# Redesigning a nanobody against a PadR family regulator

The target is a PadR family transcriptional regulator from unclassified Bacillota, possibly a single domain of it: MNIQFKKGVIELCVFSILSKKDHTAYELVKIISSSVKVPVGNLYPLLRHLTYEGLLETTMKEINGDSKKTYRLTKKGFEAKEIYLLEWQDIIYRVSNLIEED

The starting nanobody, numbered sequentially along its chain: EVQLVESGGGLVQPGGSLRLSCAASGVTFSNNAMGWFRQAPGKGREFVATHRDYDGRGRTNYADSVKGRFTISRDNAGNSVYLQMNSLRAEDTAVYYCLFYNLDGGFFGGGEPYWGQGTQVTVSS

Backbone model:
């Protein structure tokens, strides 16, 4: 399995979820795992990398009396999401075309 | 080196139309997408539309705010992209940037974006 491809799919999922609403890392893992039925693993290294790249930002939000780190998609992150979608559509189209050769 | 030349911006009244053009030169990449983003004063750059050609068929994507009013198209050679903007509104006022995105990297985040310098669109009565 291509580790880079799996990482890219998970990044697109993270971008897409955060484009609608801010979430904690726990919520992101829960949503992605339940939706795509793929082992997600520890998402924190990915979220930290995306934050370092300026694609995500964090705030501390009080949730049920606890201060929890919440992720938000930045303006640069919204641009990256649309570009990742182009790349996703390209790969799916080309792979599908190769497979359906007949 | 890829170079993008944008044109067609201007001042127009609400309800009016404009057609933006973007010509790409120096293109050596066969696998690419073209499109438009826009930036209003004090705001981040926002997606408008993209066009990708799959074996003579175009696939387009639009921001919800412009669907039904804006149409992206691309010439036969694929080196120019156009944005037909109809039923323009005050909120469409922005600098419009042409995007050329090299998809040859094949990996998420592995492609290369090229941006134009922008063309101003002002919708004002």
């Amino acid at each position: 399995m291509n580790i880079q491809f799996k990482k890219g799919v998970i990044e697109l999922c993270v971008f897409s979820i955060l484009s609608k609403k801010d979430h904690t890392a726990y919520e992101l893992v829960k949503i992605i795992s339940s939706s795509v039925k793929v082992p997600v693993g520890n998402l924190y290294p990915l979220l930290r990398h995306l934050t370092y790249e300026g694609l995500l930002e964090t705030t501390m939000k009080e949730i049920n009396g606890d201060s929890k780190k919440t992720y938000r998609l930045t303006k640069k992150g919204f641009e990256a999401k649309e570009i990742y979608l182009l790349e996703w559509q390209d790969i799916i189209y080309r792979v599908s075309n190769l497979i359906e050769e007949d | 080196e890829v170079q993008l030349v944008e044109s067609g911006g201007g001042l127009v009244q609400p309800g009016g139309s404009l057609r933006l053009s973007c010509a790409a030169s120096g293109v050596t990449f066969s696998n690419n997408a073209m499109g438009w983003f826009r930036q209003a004063p004090g705001k981040g750059r926002e997606f408008v539309a993209t066009h990708r050609d799959y074996d003579g068929r175009g696939r387009t994507n639009y921001a919800d705010s412009v669907k039904g009013r804006f149409t992206i198209s691309r010439d036969n050679a694929g080196n120019s992209v156009y944005l037909q903007m109809n039923s323009l509104r005050a909120e469409d006022t922005a600098v419009y940037y042409c995007l050329f995105y090299n998809l040859d990297g094949g990996f998420f985040g592995g492609g290369e974006p090229y941006w134009g310098q922008g063309t101003q669109v002002t919708v004002s009565s």

All structures and binding outcomes here are predictions from modeled interfaces, not measurements.

## 1. Positions 33, 55 and 103

The first variant changed the nanobody's Ala33 to Pro in CDR1, Asp55 to Thr in CDR2 and Leu103 to Ile in CDR3. It was a poorer predicted binder than the starting design, which remained the template for further changes. Neither could be placed reliably on the target, so contacts offered no explanation.

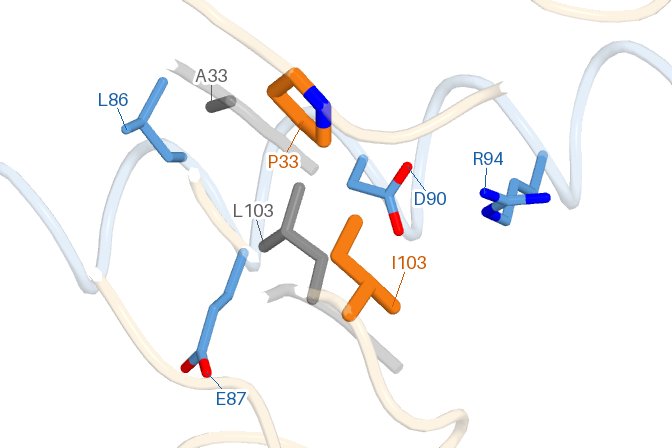
Leu103 to Ile and Ala33 to Pro, with old side chains in gray, new ones in orange, and target Leu86, Glu87, Asp90 and Arg94 in blue. The close-ups each come from a single predicted structure, whose polar contacts are dashed; a bond that most other predictions lack is treated as absent in the text.

## 2. Positions 52, 110 and 113

Changing Arg52 to Ile in CDR2, with Gly110 to Leu and Pro113 to Ser in CDR3, left predicted affinity about the same. The binding mode was still unresolved, so the result said little about any one position. The template stayed.

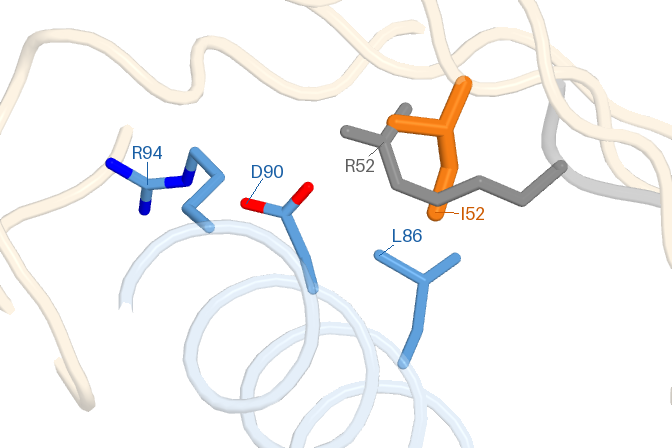
Arg52 to Ile, with target Leu86, Asp90 and Arg94.

## 3. Positions 103, 108 and 110

Within CDR3, Leu103 to Val, Phe108 to Leu and Gly110 to Thr gave a predicted loss. Two hydrophobic side chains shrank and a flexible glycine disappeared, but without a credible complex, none could be blamed. The changes were dropped.

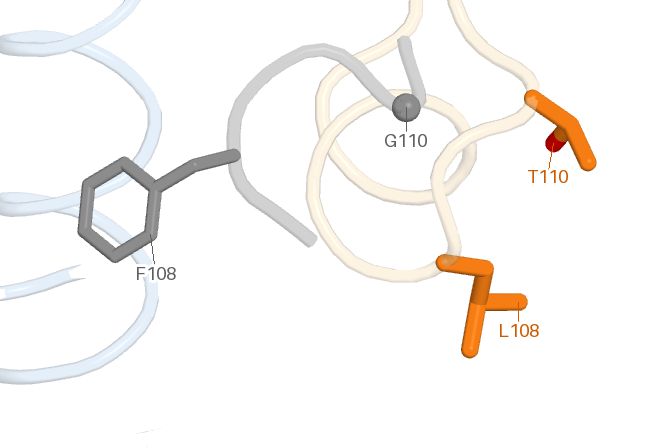
Phe108 to Leu and Gly110 to Thr, with the old binder laid onto the new pose and no target residue close enough to draw.

## 4. Position 111

Gly111 to Arg, alone in CDR3, was expected to enhance affinity. The nanobody now took up a defined position, and the new arginine formed a salt bridge with the target's Glu87. Glycine has no side chain to offer a carboxylate, whereas arginine brings reach and positive charge, which probably helped anchor the loop. This variant became the template.

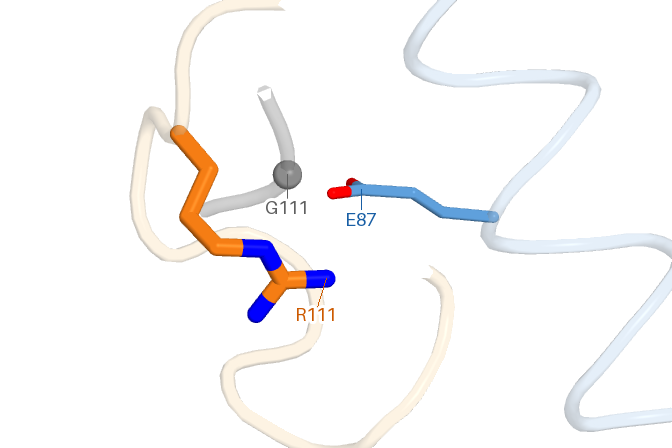
Gly111 to Arg, with target Glu87.

## 5. Positions 31, 99 and 107

Asn31 to Arg in CDR1, joined by Leu99 to Thr and Phe107 to Trp in CDR3, made a far poorer predicted binder and was discarded. In the template, Asn31 had hydrogen-bonded to target Arg94, Leu99 had grazed target Ile83, and Phe107 had rested against target Ile91. The variant had no dependable placement. Putting an arginine beside Arg94 may have caused repulsion, though the bulkier ring at 107 was also a suspect.

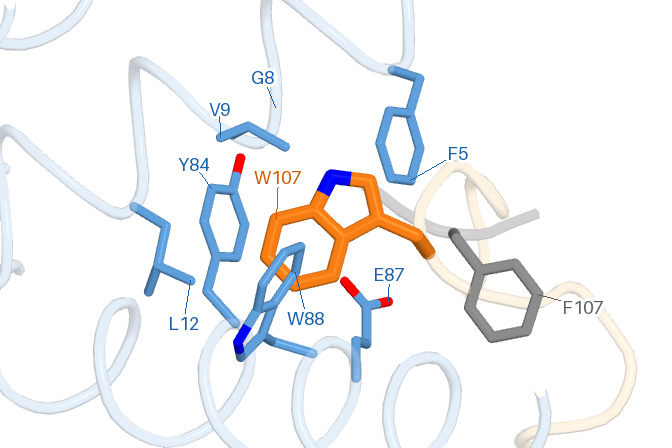
Phe107 to Trp, laid onto the template's pose, with target residues including Phe5, Tyr84, Glu87 and Trp88.

## 6. Positions 53, 107 and 110

With Asp53 to Asn in CDR2, plus Phe107 to Tyr and Gly110 to Leu in CDR3, predicted affinity increased sharply, and this variant became the template.

Tyr107 kept phenylalanine's contact with target Ile91, added one with Glu87, and hydrogen-bonded to Asp90 and Arg94. A ring tipped with a hydroxyl suits such a spot, where a hydrophobic side chain lies beside charged ones. Leu110 settled against target Leu55 and Tyr84, where glycine had made no lasting contact. Position 53 had no consistent partner before or after.

Elsewhere, the nanobody's Asp104 gained a salt bridge to target Arg94, while its Phe108 reached Ile91 and made a backbone hydrogen bond to Tyr84. The nanobody's Asn31 lost its hydrogen bond to Arg94, and its Leu103 left Glu87. Credit could not be divided among the changes, and Leu110 had also appeared in variant 2 without a gain, so its value may depend on context.

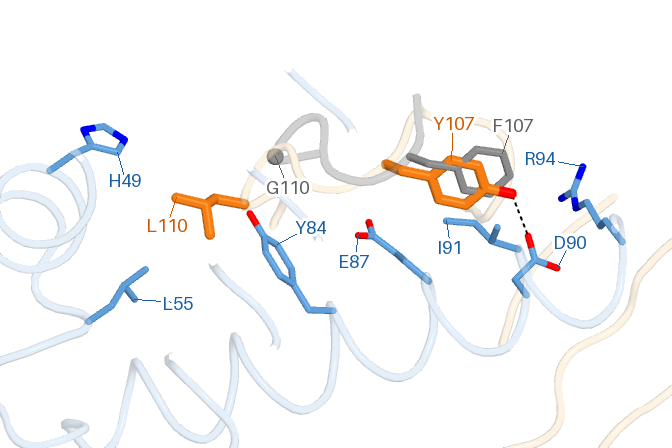
Phe107 to Tyr and Gly110 to Leu, with target residues including Leu55, Tyr84, Asp90, Ile91 and Arg94.

## 7. Positions 103, 107 and 110

Leu103 to Asp, Tyr107 to Glu and Leu110 to Ser together produced a large predicted loss, leaving the template in place. Leu103 had lain against target Asp90, and Tyr107 had touched both Asp90 and Glu87, so the new carboxylates plausibly met repulsion. Serine also offered little to the hydrophobic patch at target Leu55 and Tyr84. No convincing complex remained.

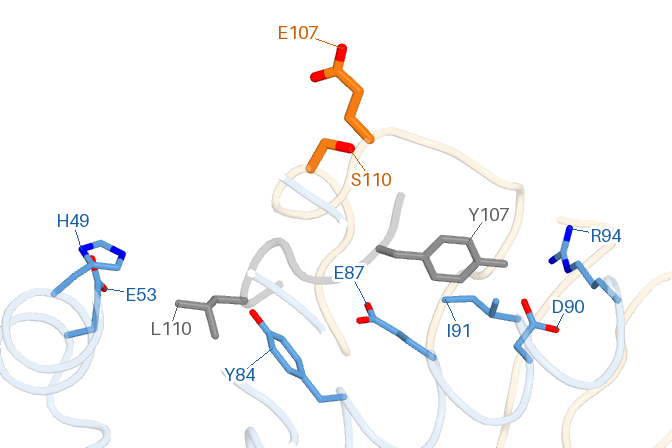
Tyr107 to Glu and Leu110 to Ser, laid onto the template's pose, with target residues including Tyr84, Glu87 and Asp90.

## 8. Position 107

Tyr107 to Trp, by itself, was expected to reduce affinity greatly and was not kept. Tryptophan still touched target Ile91, reached Phe5, and made backbone hydrogen bonds to Gln4 and Glu87, but tyrosine's bonds to Asp90 and Arg94 were gone.

Its neighbors were affected too. The nanobody's Phe108 picked up target Val9 but lost its backbone bond to Tyr84, its Asp104 lost the salt bridge to Arg94, and its Leu110 left Leu55. The larger ring, lacking a hydroxyl, apparently displaced the loop, and the new contacts did not compensate.

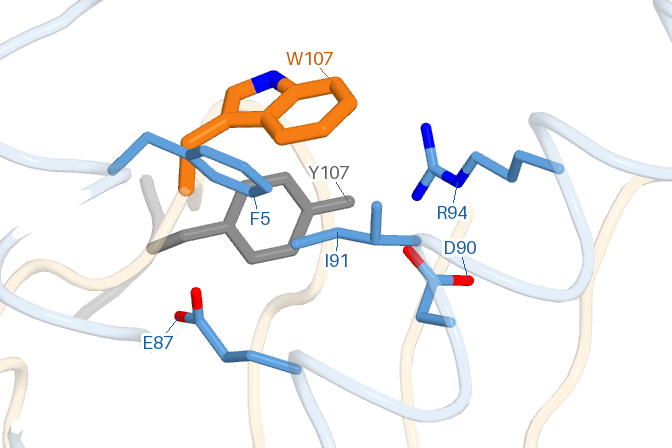
Tyr107 to Trp, with target Phe5, Glu87, Asp90, Ile91 and Arg94.

## 9. Positions 59, 104 and 110

A variant with Arg59 to Tyr in CDR2, and Asp104 to Trp and Leu110 to Val in CDR3, was expected to be a much weaker binder. Arg59 had leaned on target Tyr93, Asp104 had paired with target Arg94, and Leu110 had covered target Leu55 and Tyr84. Tryptophan cannot form that salt bridge and valine has less reach than leucine, either of which might explain why the placement became uncertain. The template was retained.

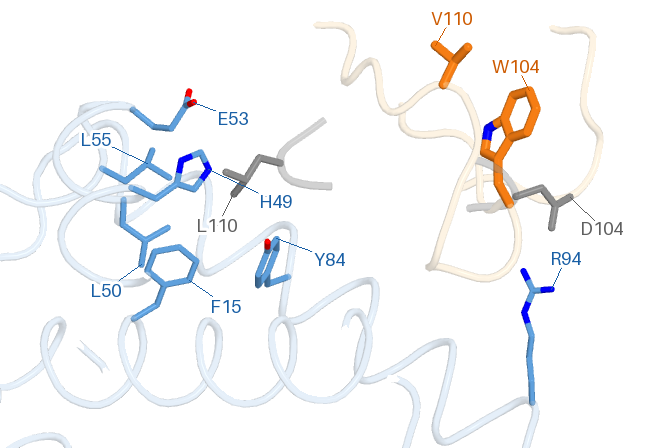
Leu110 to Val and Asp104 to Trp, laid onto the template's pose, with target residues including Leu55, Tyr84 and Arg94.

## 10. Positions 52, 103 and 107

Predicted affinity decreased steeply with Arg52 to Ile, Leu103 to Phe and Tyr107 to Phe, so none was adopted. Arg52 had lain along target Leu86 and Gln89, and Leu103 against target Asp90. Phenylalanine at 107 lacked the hydroxyl for bonding to target Asp90 and Arg94. Yet it had supported a defined complex in variant 4, so the loss of a reliable one here may have involved the other changes.

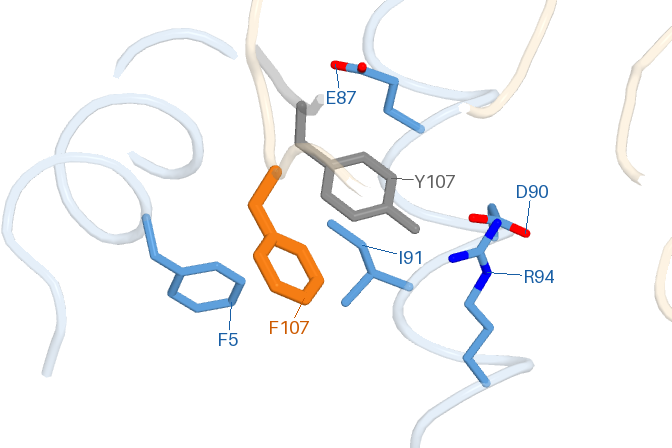
Tyr107 to Phe, with target Phe5, Glu87, Asp90, Ile91 and Arg94.

## 11. Position 57

The single CDR2 change Arg57 to Val yielded a poorer predicted binder, and arginine stayed. Both side chains only brushed target Tyr93, so the contacts did not explain the difference.

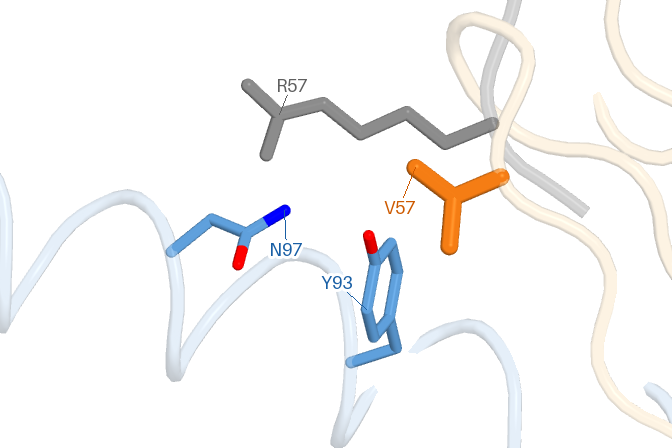
Arg57 to Val, with target Tyr93 and Asn97.

## 12. Positions 52, 103 and 109

Combining Arg52 to Asn with Leu103 to His and Gly109 to Leu was expected to reduce affinity substantially. The variant could not be docked with confidence and was set aside. Asparagine may have been too short to replace arginine along target Leu86 and Gln89, and histidine altered the shape and polarity facing target Asp90. Leucine also added bulk where Gly109, in CDR3, had just skimmed target Tyr84.

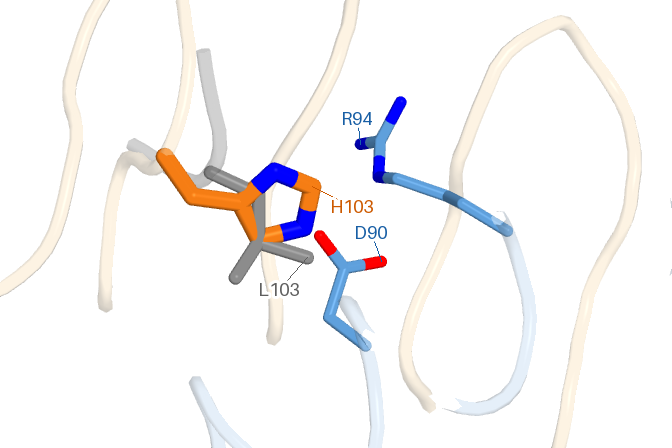
Leu103 to His, with target Asp90 and Arg94.

## 13. Positions 52, 102 and 107

Arg52 to Ile, Asn102 to Ser and Tyr107 to Phe brought a large predicted loss, and the template stood. The binding mode was again unclear. Asn102, in CDR3, had no regular target partner, so suspicion fell on the two changes shared with variant 10. These removed the long side chain beside target Leu86 and Gln89 and the hydroxyl near target Asp90 and Arg94, although neither was tested alone.

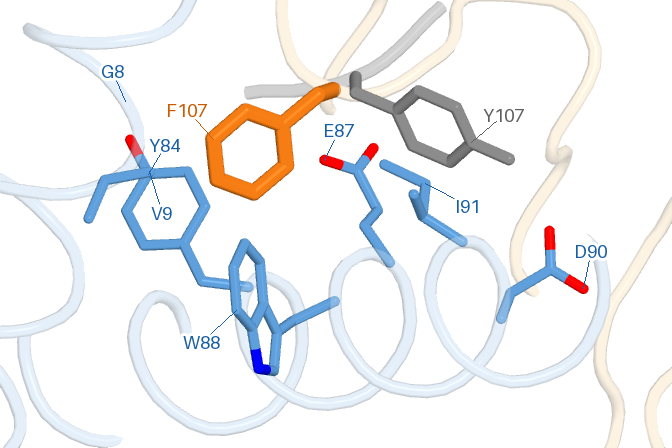
Tyr107 to Phe, with target residues including Tyr84, Glu87, Asp90 and Ile91.

## 14. Positions 50, 55 and 109

Thr50 to Phe and Asp55 to Asn in CDR2, with Gly109 to Ala in CDR3, made a better predicted binder that became the template. Like threonine, Phe50 contacted target Leu86, and its ring may have covered that hydrophobic side chain more fully. The nanobody's Arg52 gained a hydrogen bond to the backbone of target Gln89. Its position 55 still had no stable partner, and Ala109 touched target Tyr84 as lightly as glycine had. Which change mattered most remained open.

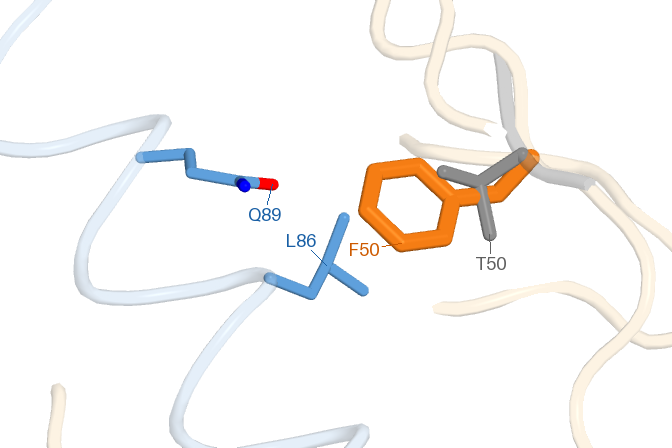
Thr50 to Phe, with target Leu86 and Gln89.

## 15. Position 107

On its own, Tyr107 to Arg was expected to give a much weaker binder, and tyrosine was kept. The variant had no trustworthy pose. Although arginine might have paired with target Glu87 or Asp90, it lacked the ring that had rested on Ile91 and brought positive charge toward Arg94. This site appeared to need more than a charge that suited some of its neighbors.

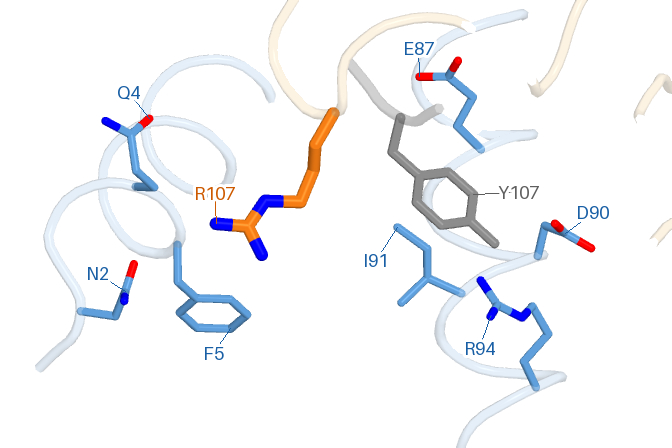
Tyr107 to Arg, with target residues including Glu87, Asp90, Ile91 and Arg94.

## 16. Positions 54, 107 and 110

After Tyr54 to Leu in CDR2, Tyr107 to His and Leu110 to Ile, predicted affinity decreased greatly, and the changes were rejected. Tyr54 had rested against target Tyr93 and Arg94, surfaces that suit an aromatic ring. Histidine was probably too short to reproduce Tyr107's hydrogen bonds, and isoleucine's branching may have fitted target Leu55 and Tyr84 less well. With no secure placement, these effects could not be separated.

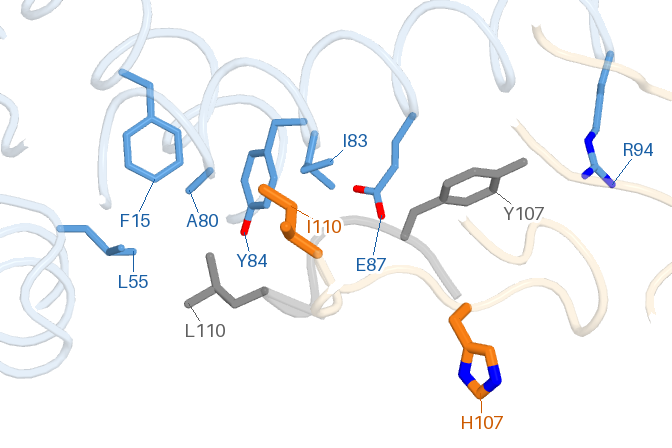
Tyr107 to His and Leu110 to Ile, laid onto the template's pose, with target residues including Leu55, Tyr84, Glu87 and Arg94.

## What this target wants

The best design was variant 14, a far better predicted binder than the start, with a moderately confident modeled interface. It carried Thr50 to Phe, Asp53 to Asn, Asp55 to Asn, Phe107 to Tyr, Gly109 to Ala, Gly110 to Leu and Gly111 to Arg.

Its sequence: EVQLVESGGGLVQPGGSLRLSCAASGVTFSNNAMGWFRQAPGKGREFVAFHRNYNGRGRTNYADSVKGRFTISRDNAGNSVYLQMNSLRAEDTAVYYCLFYNLDGGYFALREPYWGQGTQVTVSS

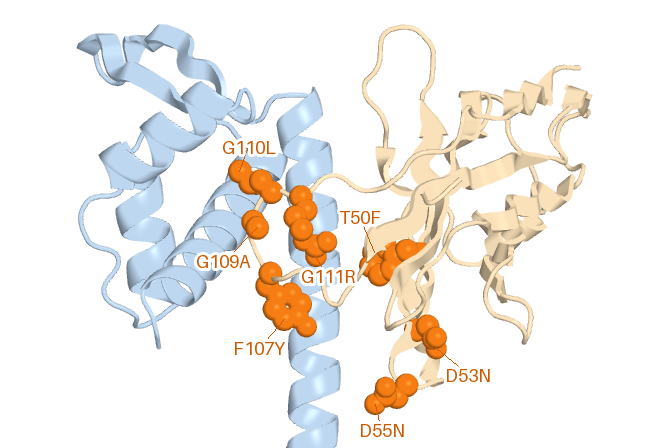
The final complex, with the target in pale blue, the nanobody in pale orange and the changed side chains as orange spheres.

The predictions favor a binder that covers the target's helical surface from Glu79 to Arg94, matching both its hydrophobic patches and its charges. In CDR3, that means a positive side chain at 111 for target Glu87 and tyrosine at 107 to rest on Ile91 while bonding to Asp90 and Arg94. Single changes support these two choices most directly.

Around them, the models favor an acid at 104 for target Arg94, an aromatic ring at 108 against Phe5, Gly8, Tyr84 and Ile91, and leucine at 110 against Leu55 and Tyr84. The nanobody's Tyr101 adds a hydrogen bond to target Glu87, and its Leu103 lies against Asp90.

In CDR2, the predictions favor phenylalanine at 50 over target Leu86, arginine at 52 along Leu86 and Gln89, and Tyr54, Arg57 and Arg59 around Tyr93. The framework also contributes, with Arg45 pairing with target Glu79, Phe37 and Phe47 meeting Glu82, and Asn61 bonding to Gln89.

Above all, the predictions argue against tryptophan or arginine in place of the nanobody's Tyr107, and also against valine at 57. More tentatively, since the evidence came from combined changes, they discourage acids facing target Glu87 and Asp90, and shorter side chains at nanobody positions 52 and 110.